# Designing a minibinder against Cas5

The target is CRISPR-associated protein Cas5, Hmari subtype, from Eubacteriales.

Target sequence: MKCLVFKVRGDYARFRKSYTTTSALTYLLIHPVAVRGLIGAMLGIDREKLYEKTKDIEVAIQVVNQVRKDMQSFNLVNMKANDKIFRFPSNVEFLRNVEYRIFIKAEDKTLYEIDNCIKQGEYIFTPYLGSSEHIAKIEYEGIYNCEKLNAGNYKVISAVSLEENKIYFGDSDIILMTDNIPTRRDIDREYIEYKKVIFATNENTINVGTENCYKVGGYNVIFI

Starting binder: MRVEIDPKDPADEAYVRELQRMADEVLRENADSDDMDGVLMQLIVVMQDFAREHGVDLAMRVRP

The predicted pose of the binder on its target:
């Protein structure tokens, strides 16, 4: 089995939390749904076909850079009766200086199509990090053997879903963050599955007892 | 085993100090647990969820 590995970088990113109306919050990392959207842009997949063409792509994510979240204020303009304009400040969350290593597992035809696209650096649509103004810089790393490991304890570089996996802290000296991220979207573009994940940054690994670890290019990862 | 919460923004220092006190208390109350990894994981998740509801994302350092 083969796995494609590439890096994604950006000066800014925003992975919008859709359940808020007044505050524009972001997830702390790129999530699998956003990765499938990124791939769809690279391959020029129409929005109507995106679900069917990307639903079986499995994703593991390493958060490379320390998370840096920022706020940007905007004035919203509301029209009211009597021709008066009221301005309401609104805060929009953004991530700064993001870098992710993405691990893709998919059917061979799809995998090699993505591999060729990234290797040539020729994208049908410009890939972006959440919002179209946040252009993604893609760096090809390679296609590697992807071996499912036996149940056991491993040092995992990727974000780890807390469901089905046991974290062992031991003698670790490590900085950790968690988030509850969307992992699947339905055909109507609604998020239908969320997973709570834990992750480290700066090339740190997490000790994990798991049945779902894969070895890819010298890395231990868990697809989420 | 200890948890340290890093107040990246000086404006959050008092809030983070209170969160640190609560974390220390939870670890102290569960010091005899047979599953300290489980206690610590639950602590991290609960603290980060709680802080996030108050507009603060935590980076939590786990130390020996």

All structures and outcomes here are computed predictions, and none has been tested experimentally.

## The second helix and the neighboring strand

Binder G38, in the second helix, only grazes target K166, while A59, in the second strand, brushes target I175, L176 and M177. What happens with G38Y and A59L?

The design ranks higher and becomes the parent sequence. Y38 still only grazes K166, L59 lightly meets target Q66, and binder M41 and Q48 lose some packing. These contacts do not explain the gain, and neither swap can be credited alone.

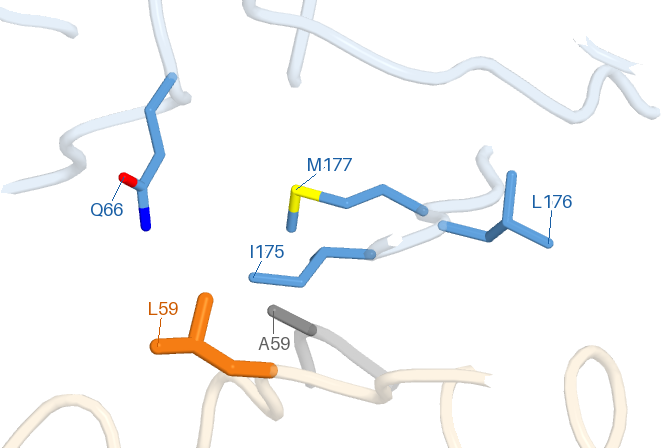
A59L near target Q66, I175, L176 and M177, with the old side chain gray, the new one orange and target residues blue. Dashes in these pictures mark polar contacts in a single prediction; the text goes by what most predictions agree on, which may be fewer bonds.

Binder Q42 has no lasting target contact, I44 rests on target F169, and Q48 lies against target M177 while hydrogen bonding to T178 and the L176 backbone. How do Q42R, I44L and Q48H fare?

Predicted binding is much weaker, so the parent sequence stays. R42 finds no partner and L44 keeps F169. H48 holds T178 but loses L176 and M177, and binder R52 trades its T178 backbone bond for other partners. That rearrangement may be costly.

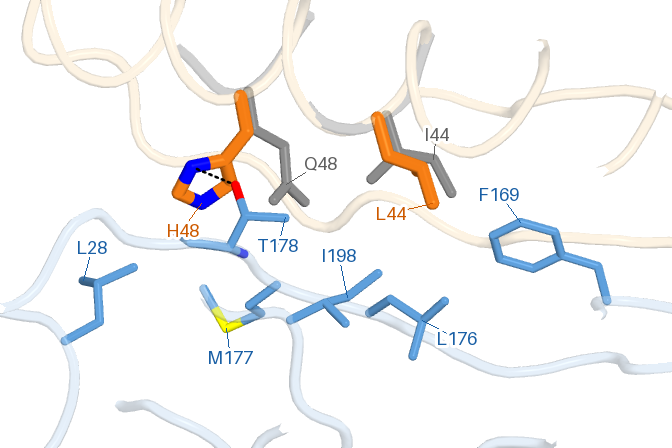
Q48H and I44L with target F169, L176, M177 and T178.

## The loops and their links to the strand and helix

Binder K8 hydrogen bonds to the backbone of target V67, while D57 and R63 form salt bridges with target K69 and D173, respectively. What do K8L, D57E and R63A do?

They rank far lower, and the binder cannot be placed reliably. Two positive charges vanish and an acidic side chain lengthens, plausibly upsetting several polar links at once.

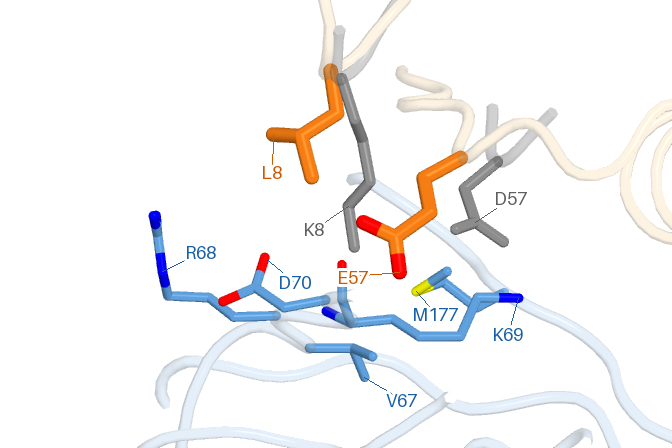
K8L and D57E laid onto the parent's pose, near target V67 and K69.

The next round combines K8E with I44L and Q48H, changing the binder residues that touch target V67, F169 and L176 through T178. How does it compare?

The modelled interaction gets much weaker, and the binder shifts. E8 pairs with target K69 but sits near the like-charged E93. L44 moves to target L162, and H48 lies along T178, D179, N180 and K196. Binder R61 and R63 lose their salt bridges to target D173, which may outweigh the new pairing.

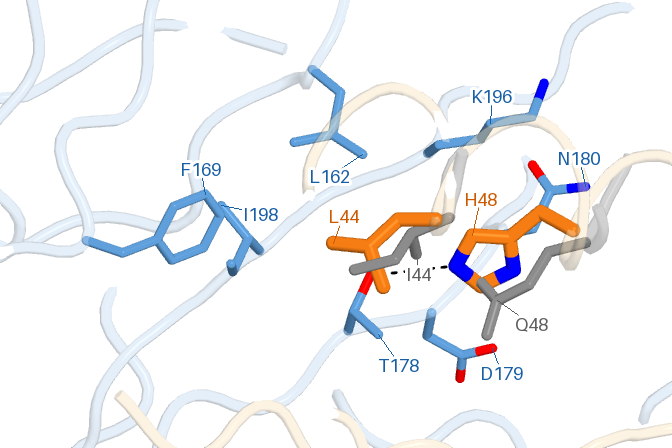
Q48H and I44L with target L162, F169 and T178 through N180, the old binder laid onto the new pose.

Binder M1 leans on target F169, and R61 both pairs with target D173 and lies across I175. What is the effect of M1Q and R61A?

The pair is predicted to be very harmful, leaving no dependable bound arrangement. Alanine offers neither arginine's charge nor its long stem, and glutamine is a more polar neighbor for an aromatic ring. Either could matter.

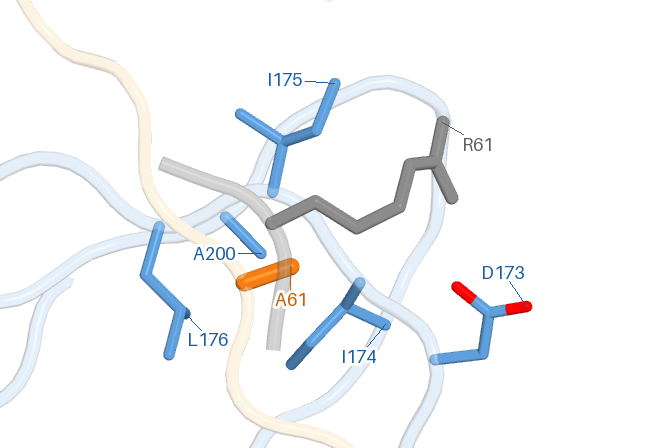
R61A laid onto the parent's pose, near target D173 and I175.

## Charged and nonpolar contacts along the helix

Binder D49, R52 and R63 form salt bridges with target K196, D179 and D173, respectively. R52 also bonds to the T178 backbone, near the positive target K17. What follows from D49Q, R52T and R63N?

Predicted affinity is far lower, and the binder's placement is uncertain. Neutral side chains can hydrogen bond but cannot form salt bridges, so the combined loss of charge pairing is a likely cause.

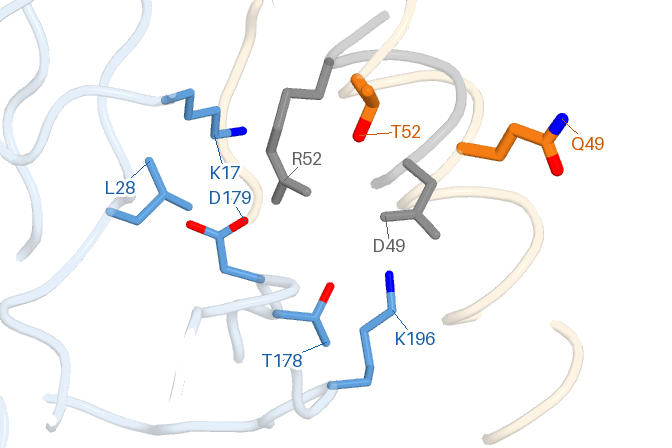
R52T and D49Q laid onto the parent's pose, near target K17, T178, D179 and K196.

Binder D37 sits against target Y168 and F169 and bonds to the F169 backbone, while R61 engages target D173 and I175. How does a round of D37F and R61K turn out?

It ranks much lower, with no trustworthy complex. Phenylalanine's side chain cannot replace aspartate's hydrogen bond, and lysine keeps arginine's charge but changes its reach. The separate costs are unknown.

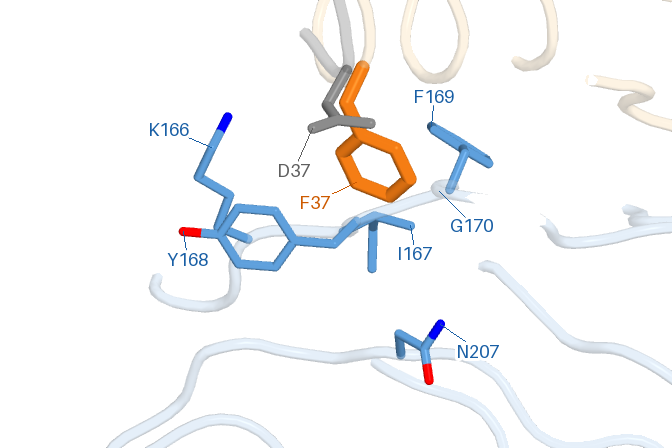
D37F laid onto the parent's pose, near target Y168 and F169.

Binder M1 and M41 both touch target F169, M41 also meets L162, and R52 holds target T178 and D179. What about M1D, M41E and R52H?

Predicted binding is far weaker, and no convincing pose emerges. Placing acids beside a nonpolar patch probably carries a penalty for shedding water, and histidine is unlikely to preserve the D179 salt bridge.

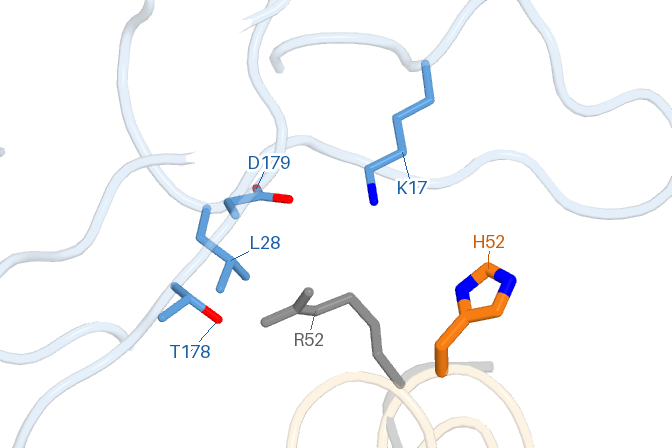
R52H laid onto the parent's pose, near target K17, T178 and D179.

Binder Q48 engages target L176 through T178, while L58, in the strand, only skims target M177. How do Q48H and L58N perform?

The variant ranks far lower, and its pose moves. H48 again lies along target T178, D179, N180 and K196, while N58 brushes K17 and D179. Binder K8, R52 and M60 lose hydrogen bonds to the target backbone. The loss at M60 suggests that pairing between the two proteins' strands has loosened.

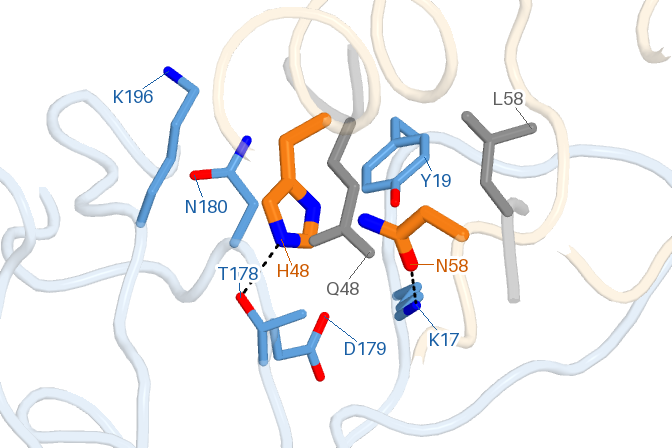
Q48H and L58N with target K17, T178, D179, N180 and K196, the old binder laid onto the new pose.

Binder L40 rests against target F169, and V45 against target K196. What comes of the larger side chains in L40W and V45Y?

The modelled interaction gets far weaker, with no reliable docking position. Both original residues already reach the target, so bulky rings may crowd the helix away from it.

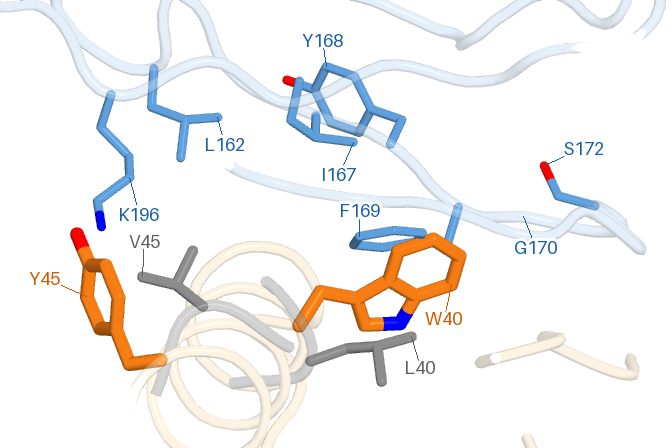
L40W and V45Y laid onto the parent's pose, near target L162, F169 and K196.

Binder V45 meets target K196, L58 skims M177, and R63 pairs with D173. Where do V45F, L58A and R63A leave the design?

It ranks much lower, and its bound position is unclear. A second aromatic at 45 fits the idea of crowding, although trimming L58 or removing the R63 charge could also be responsible.

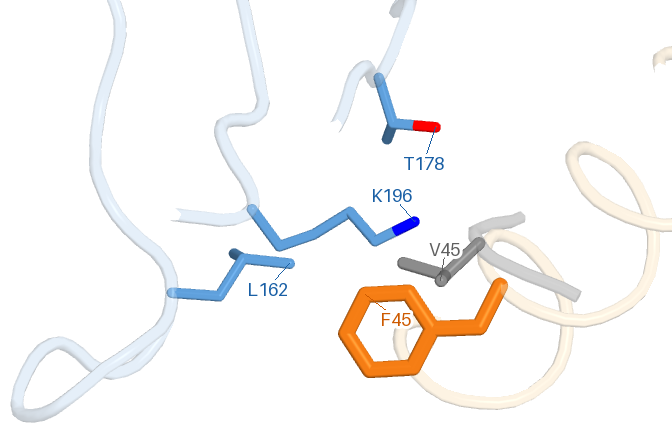
V45F laid onto the parent's pose, near target L162, T178 and K196.

Binder D37 touches target Y168 and bonds to the F169 backbone, while L58 has only its light contact with target M177. What do D37V and L58W bring?

These swaps are predicted to be very harmful, and the complex is poorly defined. Like phenylalanine, valine at 37 lacks a hydrogen-bonding side chain. Tryptophan may also be too large at 58.

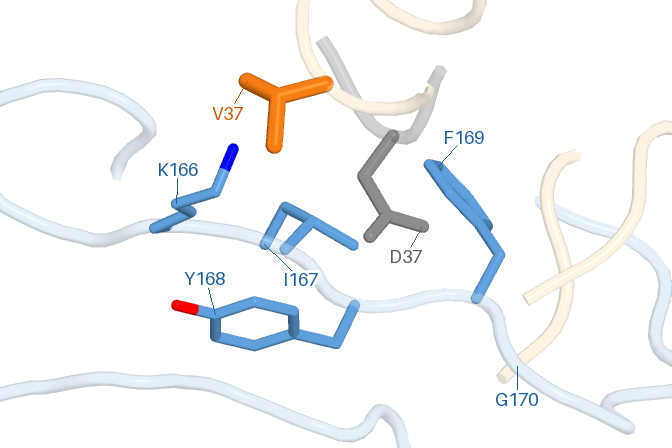
D37V laid onto the parent's pose, near target Y168 and F169.

Binder M41 touches target L162 and F169, Q48 engages L176 through T178, and R52 holds T178 and D179. What is the result of M41N, Q48H and R52Q?

Predicted affinity is higher, and this becomes the parent sequence. N41 lies against target K166 and I167 and bonds to the I167 backbone. H48 bonds to T178 and lies along D179, N180 and K196, while Q52 bonds to D179 and touches N180. Binder I44 gains target L162 and I198, though R63 loses its salt bridge.

Each earlier Q48H variant kept M41 and R52 and ranked far lower, so histidine's value probably depends on its neighbors. Neutral Q52 may also relieve repulsion from target K17. No variant separates these contributions.

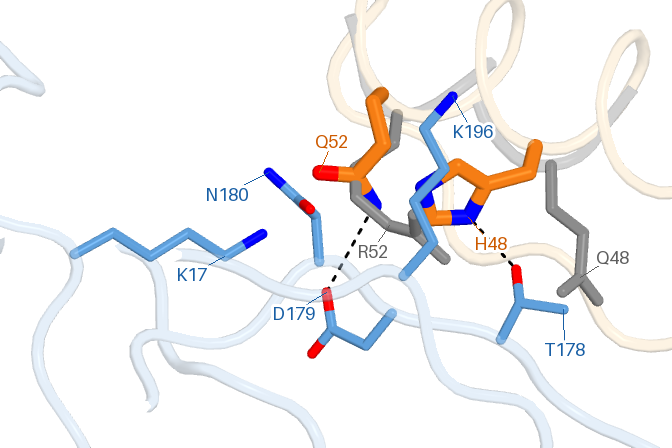
Q48H and R52Q with target K17, T178, D179, N180 and K196, the old binder laid onto the new pose.

## The loop at 57 and the helix face

Binder V46 makes no steady contact with the target, while D57 touches target L28 and forms a salt bridge with K69. How do V46M and D57S compare with the new parent sequence?

Predicted binding is much weaker. M46 finds no partner, and S57 keeps L28 but offers K69 only a hydrogen bond. Binder H48 and Q52 lose their hydrogen bonds, as does the L58 backbone with target T178. The salt bridge may help position this region, though M46 could contribute indirectly.

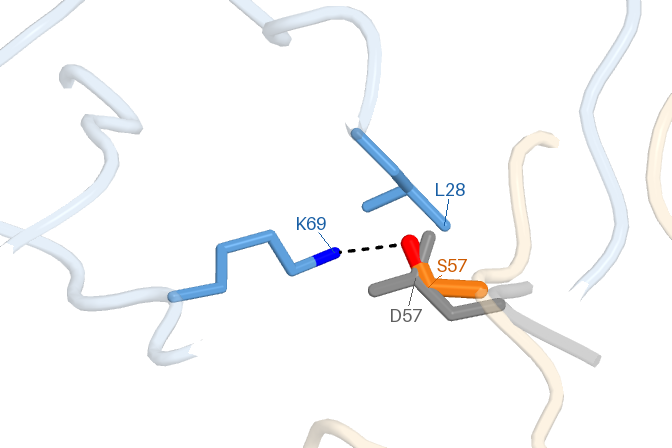
D57S with target L28 and K69.

Binder I44 sits against target L162, F169 and I198, D57 engages L28 and K69, and L59 now lies on I175 and M177. What happens with I44L, D57S and L59A?

The design ranks lower, and the parent sequence stays. L44 adds contacts with target I167 and L176, but A59 only brushes the target strand. S57 again hydrogen bonds to K69, and the backbone bond between binder L58 and target T178 again disappears. Looser contact along the strand may outweigh the extra packing.

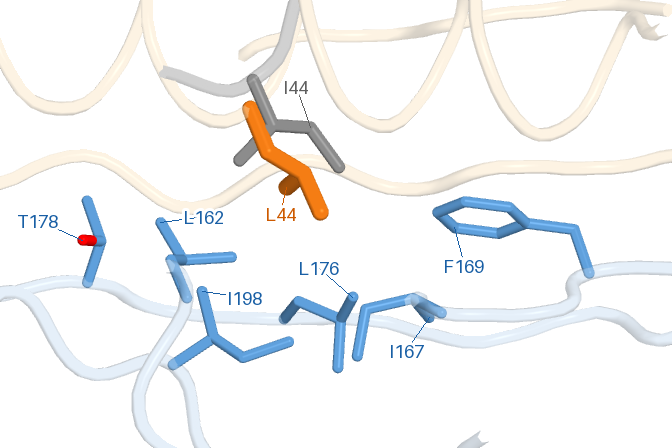
I44L with target L162, I167, F169, L176 and I198.

Binder Y38 only grazes target K166, while I44 meets L162, F169 and I198. What do Y38G and I44L do together?

The modelled interaction gets weaker. G38 still grazes K166, L44 loses L162, and binder R63 loses contact with target D173. Glycine may destabilize the helix, or leucine may fit less well. Every variant with I44L ranks below its parent, but none tests that swap alone.

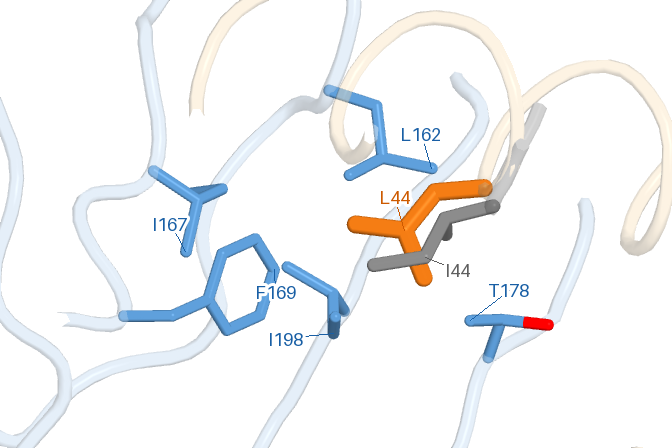
I44L with target L162, F169 and I198.

## What the predictions favor

The best design carries G38Y, M41N, Q48H, R52Q and A59L. It ranks far higher than the start, and its interface is predicted with confidence.

Final binder: MRVEIDPKDPADEAYVRELQRMADEVLRENADSDDMDYVLNQLIVVMHDFAQEHGVDLLMRVRP

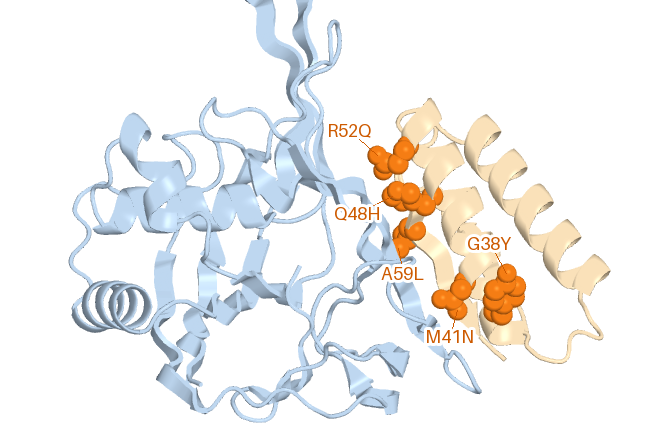
The whole final complex, target pale blue and binder pale orange, with side chains that differ from the start as orange spheres.

The predictions favor a binder strand whose backbone at 58, 60 and 62 pairs with target T178, L176 and I174. Leucine at 59 covers target I175 and M177, and arginines at 61 and 63 meet D173. Along the helix, medium-sized nonpolar L40 and I44 suit target F169, with I44 also reaching L162 and I198.

Polar binder residues surround this patch. D37 and N41 bond to the target backbone, and H48 and Q52 engage target T178 through N180, with N41, H48 and Q52 best kept as a set. Binder D35, D49 and D57 supply negative charges for target K166, K196 and K69.

Since every round combines swaps, the cautions are inferences. The predictions argue against aromatic bulk at 40 and 45, nonpolar replacements at 37, acids at 1 and 41, leucine at 44, and replacing L58, D57 or the strand's arginines.